Changing a nanobody against a DUF6434 domain-containing protein

The target was a DUF6434 domain-containing protein: MAEQESAFDWHSDHITESTPVTSTYRNTQNVRRFLQENCGPDFRFNREFMAWIKNGEAKTMGEVAIEWQKRSKRKG

The starting nanobody, numbered sequentially along its chain, was: DVQLVESGGGLVQPGGSLRLSCAASGFTFKNYSMGWFRQAPGKEREFIGAIRRSDGTTYYAVSEKGRFTISRDNSKNTLYLQMNSLRPEDTAVYYCAATRLQLRDYSRASYYAYWGQGTLVTVSS

Modelled complex:
């Protein structure tokens, strides 16, 4: 955990579904690409979703992608 | 609207076979990896297996290898589960699920966005 946290670069490192959302999380182009690949080309950040990502609850980037998809289905 | 609808469940004798189907609509089926899960009464949901979207590679829970076969037909938007040599402990509600995620581990239900309602399989004499 500490080794991975200290070495992880949200701008350039490879993000996978198991990548934890940590206190160093940043809303980078790298993160956007991951979410577009895993959610589809219509993925867009919004203020409510970004707040949820950073809310301090344990979650992985895979779970972030799934939550967006669930929210998008509910919105129609 | 996204829908997954399982069918083919029913009552079967021990040693018998069943083929389950999962009809998908409302999304581009070929772009999703698909999984089968089951849940017996009073038990946690259990992963059975999955089939990867890009190349059709299959993954099976160790306990189910050899008896169950997963396949898909992208032209019919349908996922299949062939179950052979059924046993009473296979009695459960069977669910299909879909994910767009590129996964290393397909066994985690939390990584599937869309789920069917389930179809009941009862294995009893």
């Amino acid at each position: 955990m500490a080794e991975q946290e200290s070495a992880f670069d949200w701008h350039s490192d490879h993000i996978t579904e198991s990548t934890p959302v940590t206190s160093t999380y940043r809303n980078t182009q790298n993160v956007r690409r991951f979410l577009q690949e895993n959610c589809g080309p219509d993925f867009r950040f919004n203020r409510e979703f970004m707040a949820w990502i950073k809310n301090g609850e344990a979650k992985t980037m895979g779970e972030v992608a799934i939550e967006w998809q669930k929210r998008s289905k509910r919105k129609g | 609207d996204v829908q997954l609808v399982e069918s083919g469940g029913g009552l079967v004798q021990p040693g018998g076979s069943l083929r389950l189907s999962c009809a998908a609509s409302g999304f581009t089926f070929k772009n999703y990896s698909m999984g089968w899960f089951r849940q017996a009464p009073g038990k946690e949901r259990e992963f059975i297996g999955a089939i990867r979207r890009s190349d059709g590679t299959t993954y099976y829970a160790v306990s189910e290898k050899g008896r169950f076969t997963i396949s898909r037909d992208n032209s019919k938007n349908t996922l299949y589960l062939q179950m052979n040599s059924l046993r009473p402990e296979d009695t459960a509600v069977y669910y299909c699920a879909a994910t767009r995620l590129q996964l290393r581990d397909y066994s985690r239900a939390s990584y599937y966005a869309y789920w069917g309602q389930g179809t009941l399989v009862t294995v009893s004499s």

All structures and binding effects described here were computed, not measured.

The first step changed L to Q at position 101, in the binder's CDR3 loop, where leucine rested against target residues N38, G62 and I66. Assessed against the target, this variant showed a large predicted loss in affinity. It could not be placed reliably, perhaps because a polar amide suited the greasy I66 poorly. The starting design remained the template, the best design so far and the basis for further changes.

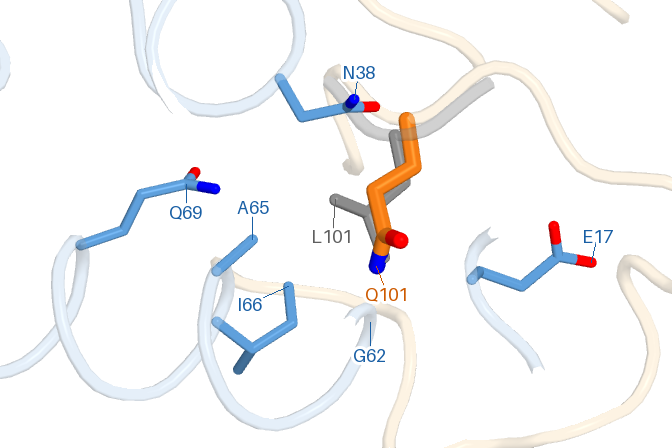
L to Q at position 101, overlaid on the template's pose, with the old side chain gray, the new one orange, and target residues including N38, G62 and I66 blue. These views use one predicted model apiece and draw its polar contacts as dashes; the text goes by what most predictions agree on, which may be fewer bonds.

The next step combined L to S at position 101 with Y to E at position 111, also in CDR3. Y111 lay against target E17, G62 and E63, and hydrogen-bonded to T60 and the E17 backbone. Against the template, the pair was predicted to lose heavily on binding and was dropped. No dependable pose emerged. Both changes removed nonpolar surface, and either could have been responsible.

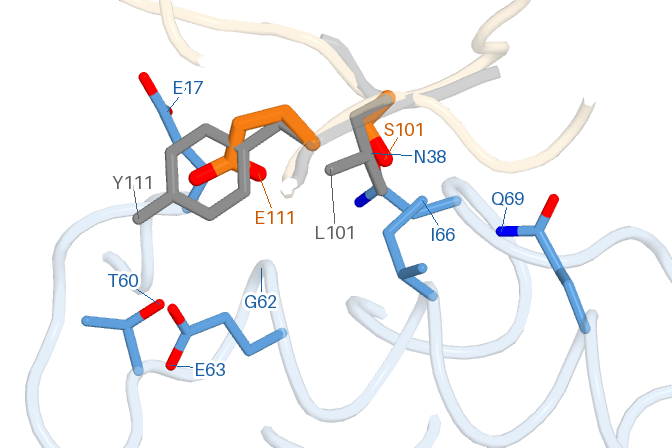
L to S at position 101 and Y to E at position 111, overlaid on the template's pose near target E17, N38, E63 and I66.

Then came L to F at position 101 with L to Y at position 103, a CDR3 leucine touching target E17. Predicted binding fell sharply, so the template stayed. The binder's placement was uncertain, but either ring may have been too bulky for a space that held leucine.

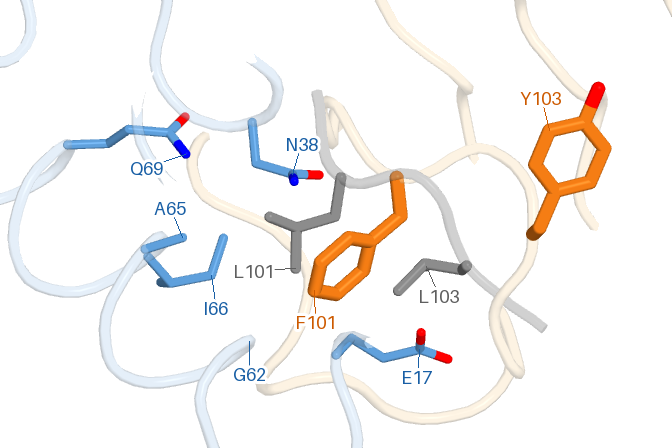
L to F at position 101 and L to Y at position 103, overlaid on the template's pose near target E17, N38 and I66.

The fourth step paired L to K at position 103 with Y to Q at position 114. These CDR3 residues had touched target E17 and K73, respectively. Bearing both changes, the binder was expected to bind far less strongly, and neither was kept. The model settled on no clear pose. Any attraction between lysine and E17 was apparently too little to offset lost packing.

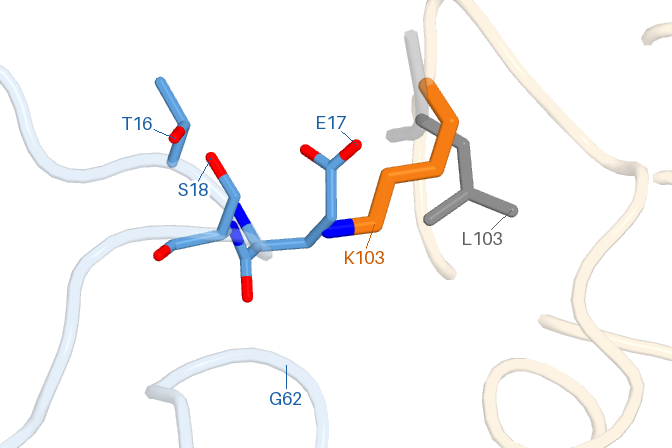
L to K at position 103, overlaid on the template's pose near target T16, E17 and S18.

Next was R to V at position 100, where the CDR3 arginine lay along target N38, C39 and G40. The variant showed a computed loss in affinity and was set aside. Its contacts could not be assigned, though valine was plausibly too short to cover that stretch.

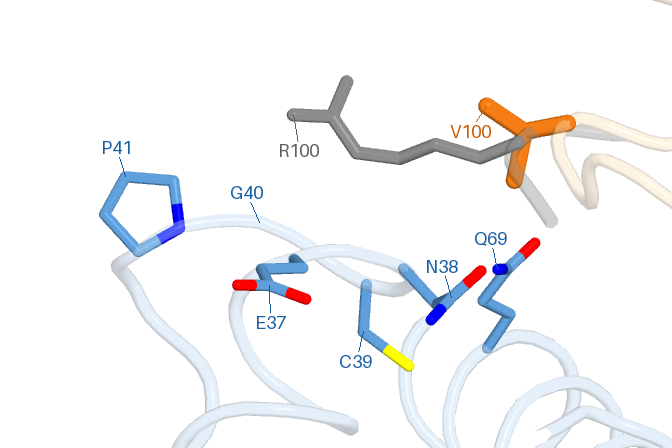
R to V at position 100, beside target N38, C39 and G40.

The sixth step joined T to Y at position 99, a CDR3 residue that only grazed target I66, with L to F at position 101, which sat against it. The pair was predicted to lose to the template by a wide margin and was discarded. No trustworthy pose resulted. Crowding near I66 was possible, but phenylalanine again had a partner change, so its own effect was unknown.

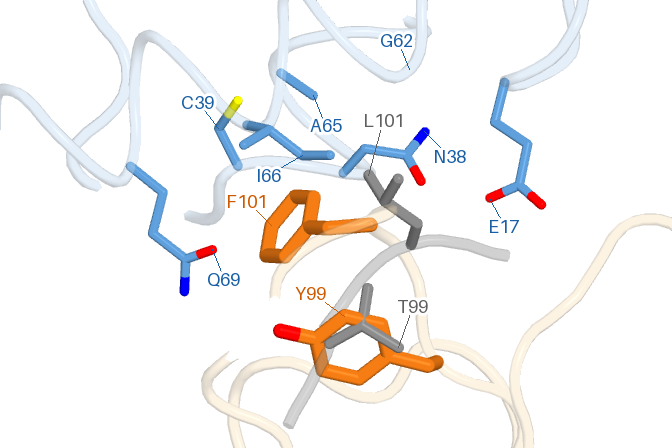
L to F at position 101 and T to Y at position 99, near target N38, A65 and I66.

Another step made only L to K at position 101, replacing the leucine against target N38, G62 and I66. Modelled binding was greatly reduced, and leucine stayed. The variant had no well-defined placement. Together with the glutamine result, this suggested that the site disfavored polar or charged groups, which are costly to remove from water.

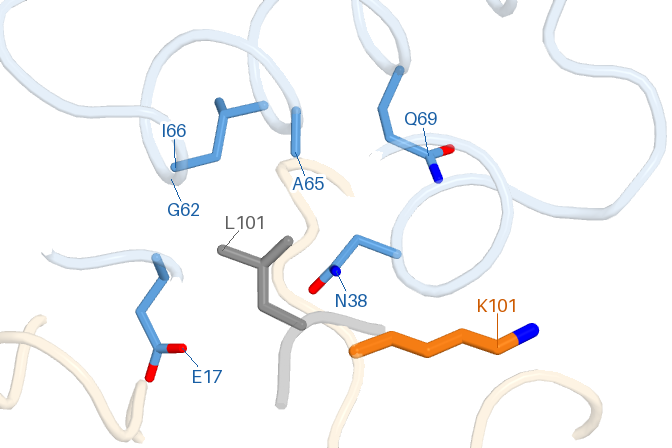
L to K at position 101, among target N38, G62 and I66.

The eighth step combined Y to R at position 32, in CDR1, with Y to F at position 111. Y32 had only brushed target Q69, whereas Y111 hydrogen-bonded to target T60 and E17. With these changes, the binder was predicted to bind much more weakly, and the template stood. Its pose was unresolved. Phenylalanine lacks tyrosine's hydrogen-bonding hydroxyl, but the new arginine could also have caused the loss.

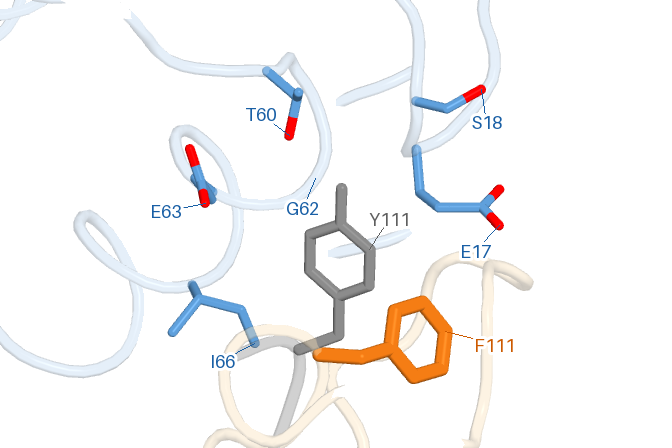
Y to F at position 111, overlaid on the template's pose near target E17, T60 and E63.

Y to D at position 111 followed alone, replacing the ring that lay against target E17, G62 and E63. This variant showed a large computed drop in affinity and was rejected. Although no reliable pose was available, the result isolated position 111. Aspartate probably gave up the ring's packing and hydrogen bonds while bringing negative charge toward the target's glutamates.

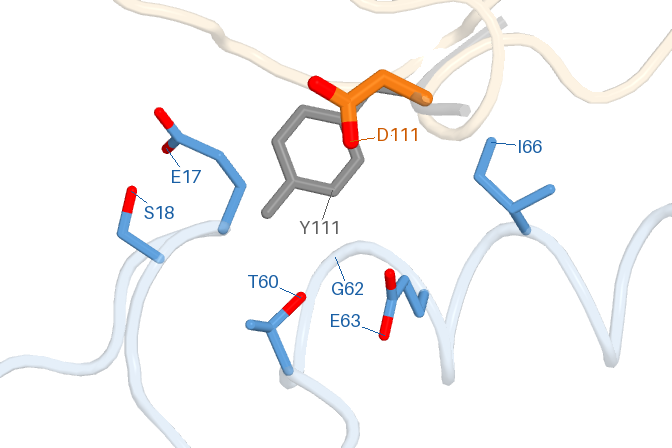
Y to D at position 111, near target E17, T60, G62 and E63.

The tenth step changed R to Y at position 100, where arginine touched target N38, C39 and G40. Against the template, it was predicted to win on binding by a wide margin. Y100 kept those contacts, added packing against target E37 and Q69, and hydrogen-bonded to Q69 through its backbone. A broad, rigid ring likely covered this helix end better than flexible arginine or small valine. This variant became the template.

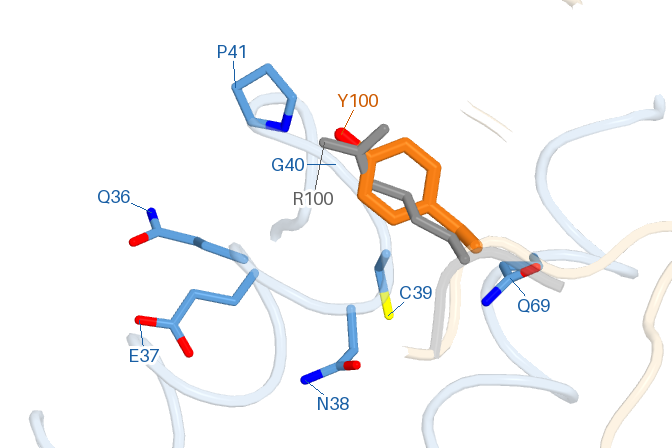
R to Y at position 100, beside target E37, N38, C39, G40 and Q69.

Next, L to V at position 101 came with S to K at position 110, both in CDR3. In this template, L101 touched target N38, G62, A65 and I66, while S110 hardly reached target E63 and I66. Predicted binding improved. V101 retained N38 and I66, and K110 packed against E63 and formed a salt bridge with it, although binder Y100 stopped packing against target Q69. Valine may have preserved the needed nonpolar character while lysine complemented an acidic patch, but their contributions were not separated. Both were carried forward.

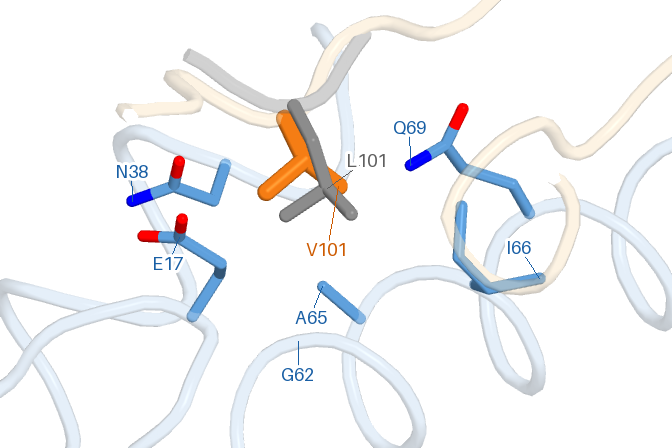
L to V at position 101, near target N38, G62, A65 and I66.

The twelfth step paired Y to Q at position 100 with Y to S at position 111. Y100 now spanned target E37 through P41, and Y111 still engaged target E17, T60, G62 and E63. Carrying these changes, the binder was expected to bind far less strongly, so both tyrosines stayed. No convincing pose was found, plausibly because the smaller polar side chains could not replace the rings' packing.

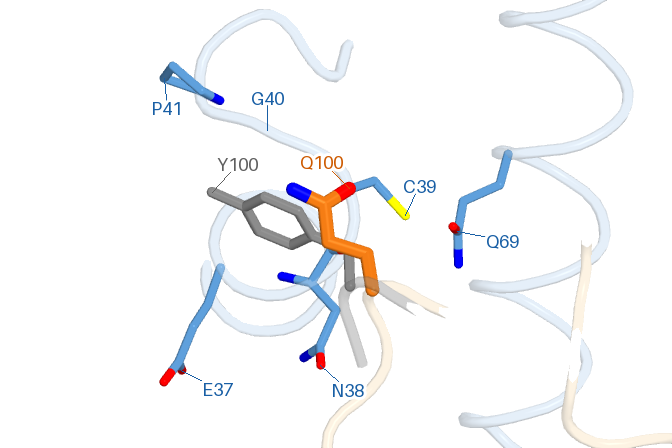
Y to Q at position 100, beside target E37, N38, G40 and P41.

Then Y to L at position 100 was combined with K to S at position 110, replacing the ring along target E37 through P41 and the lysine paired with target E63. The variant showed a steep predicted loss in affinity and was not kept. Its placement was unclear. Serine could not form the salt bridge and leucine may have covered less surface, but the cost of each was unknown.

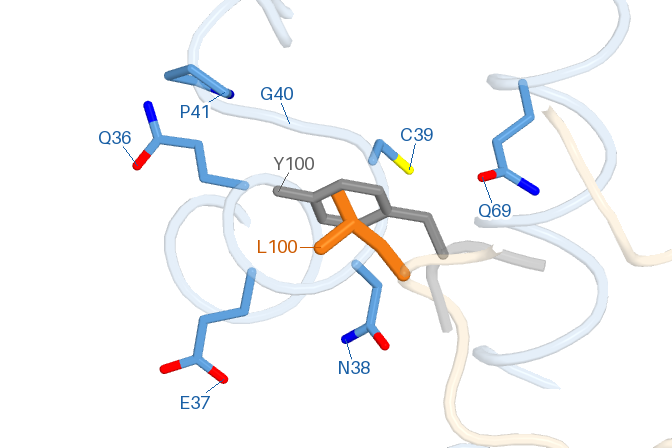
Y to L at position 100, beside target E37, C39, P41 and Q69.

The fourteenth step changed A to I at position 113, a CDR3 alanine nestled against target I66 and Q69. Against the template, it was computed to lose heavily on binding, and alanine was retained. I113 touched target Q69 and K70 but not I66. Elsewhere, binder V2 lost contact with target K73, and binder Y100 lost its packing on target E37 and its backbone hydrogen bond to Q69. The larger, branched side chain probably nudged the binder away from its fit against the helix.

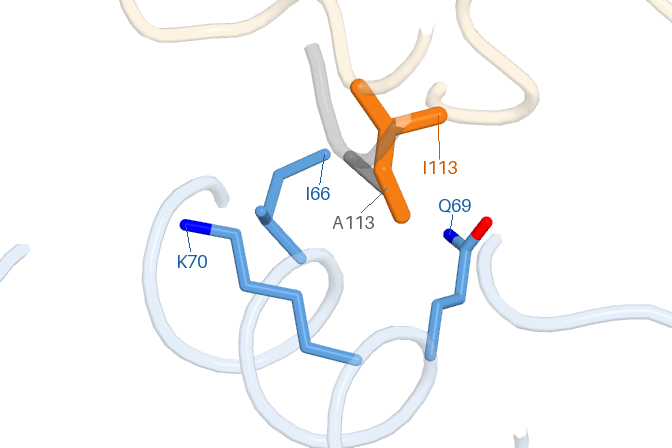
A to I at position 113, near target I66, Q69 and K70.

Next came Q to H at position 102 with Y to E at position 111. The backbone of Q102, in CDR3, hydrogen-bonded to target N38, and Y111 sat against target E17, G62 and E63. Modelled binding dropped sharply, leaving the template unchanged. The pose was too uncertain to read. Glutamate may have been repelled by the acidic patch, as suspected for aspartate, while histidine's effect remained unknown.

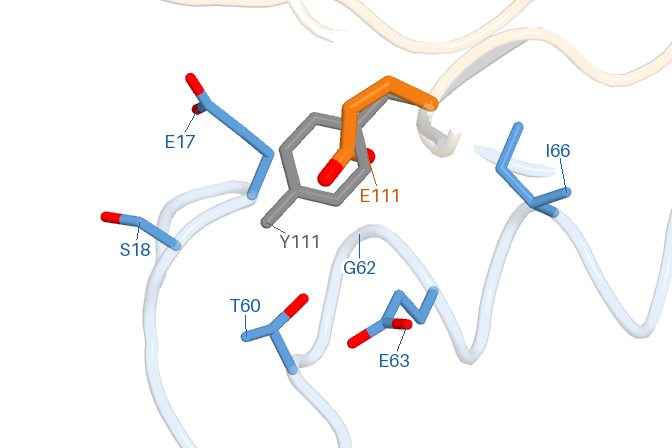
Y to E at position 111, overlaid on the template's pose near target E17, T60 and E63.

The sixteenth step changed R to Y at position 108, a CDR3 residue with no consistent target contact. Bearing this change, the binder was predicted to bind more strongly, and it became the template. Y108 made no lasting contact either. Binder Y100 regained its packing against target Q69, while binder V101 lost contact with target N38. These shifts did not clearly explain the gain, which may have come indirectly through the loop's shape.

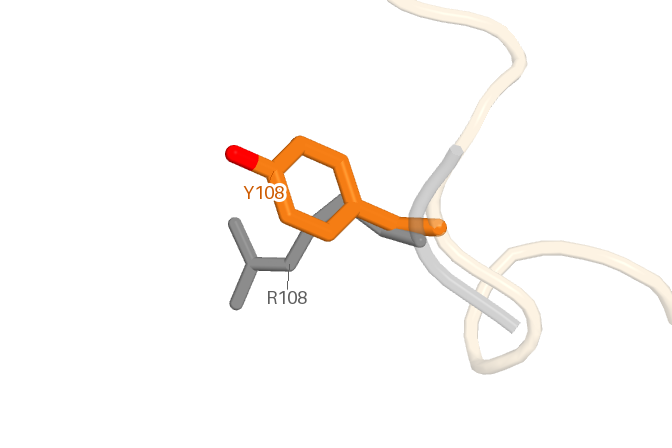
R to Y at position 108, with no target residue near enough to be drawn.

The best design overall carried R to Y at position 100, L to V at position 101, R to Y at position 108 and S to K at position 110. Its predicted binding was far better than the starting design's, and its interface was modelled with confidence.

Its sequence was: DVQLVESGGGLVQPGGSLRLSCAASGFTFKNYSMGWFRQAPGKEREFIGAIRRSDGTTYYAVSEKGRFTISRDNSKNTLYLQMNSLRPEDTAVYYCAATYVQLRDYSYAKYYAYWGQGTLVTVSS

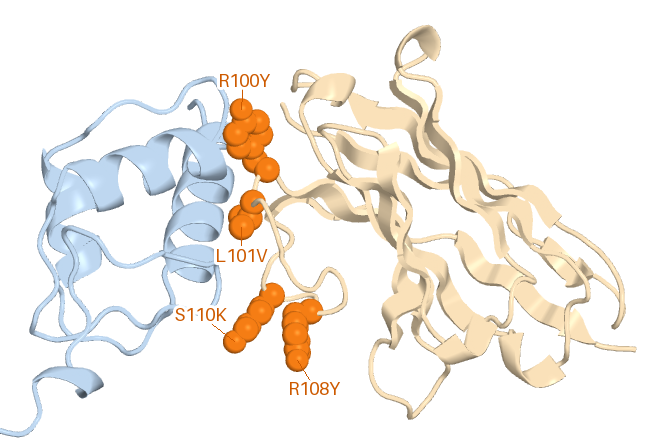
The whole final complex, with the target pale blue, the binder pale orange and the side chains that differ from the start as orange spheres.

The predictions favored an interface carried by CDR3, with tyrosines at binder positions 100 and 111. Y100 covered target E37 through P41 and reached Q69, while Y111 combined ring packing with hydrogen bonds to target T60 and the E17 backbone. They also favored a modest aliphatic side chain, leucine or valine, at position 101 against target I66, and a small alanine at position 113 against the same helix. Lysine at position 110 appeared to suit target E63, although its gain came jointly with V101 and the final model showed packing there without the salt bridge. Tyrosine was preferred to arginine at position 108 for unclear reasons.

Around this core, binder L103, R104 and D105 engaged target E17, the binder's Q102 backbone bonded to target N38, and binder Y114 lay against target Q69 and K73, though none was changed alone. The predictions argued against glutamine or lysine at position 101, valine at 100, an acidic residue at 111 and isoleucine's added bulk at 113. Phenylalanine at 101 and the other replacements of Y100 and Y111 also fared poorly, but were seen only in pairs, so the case against them was weaker.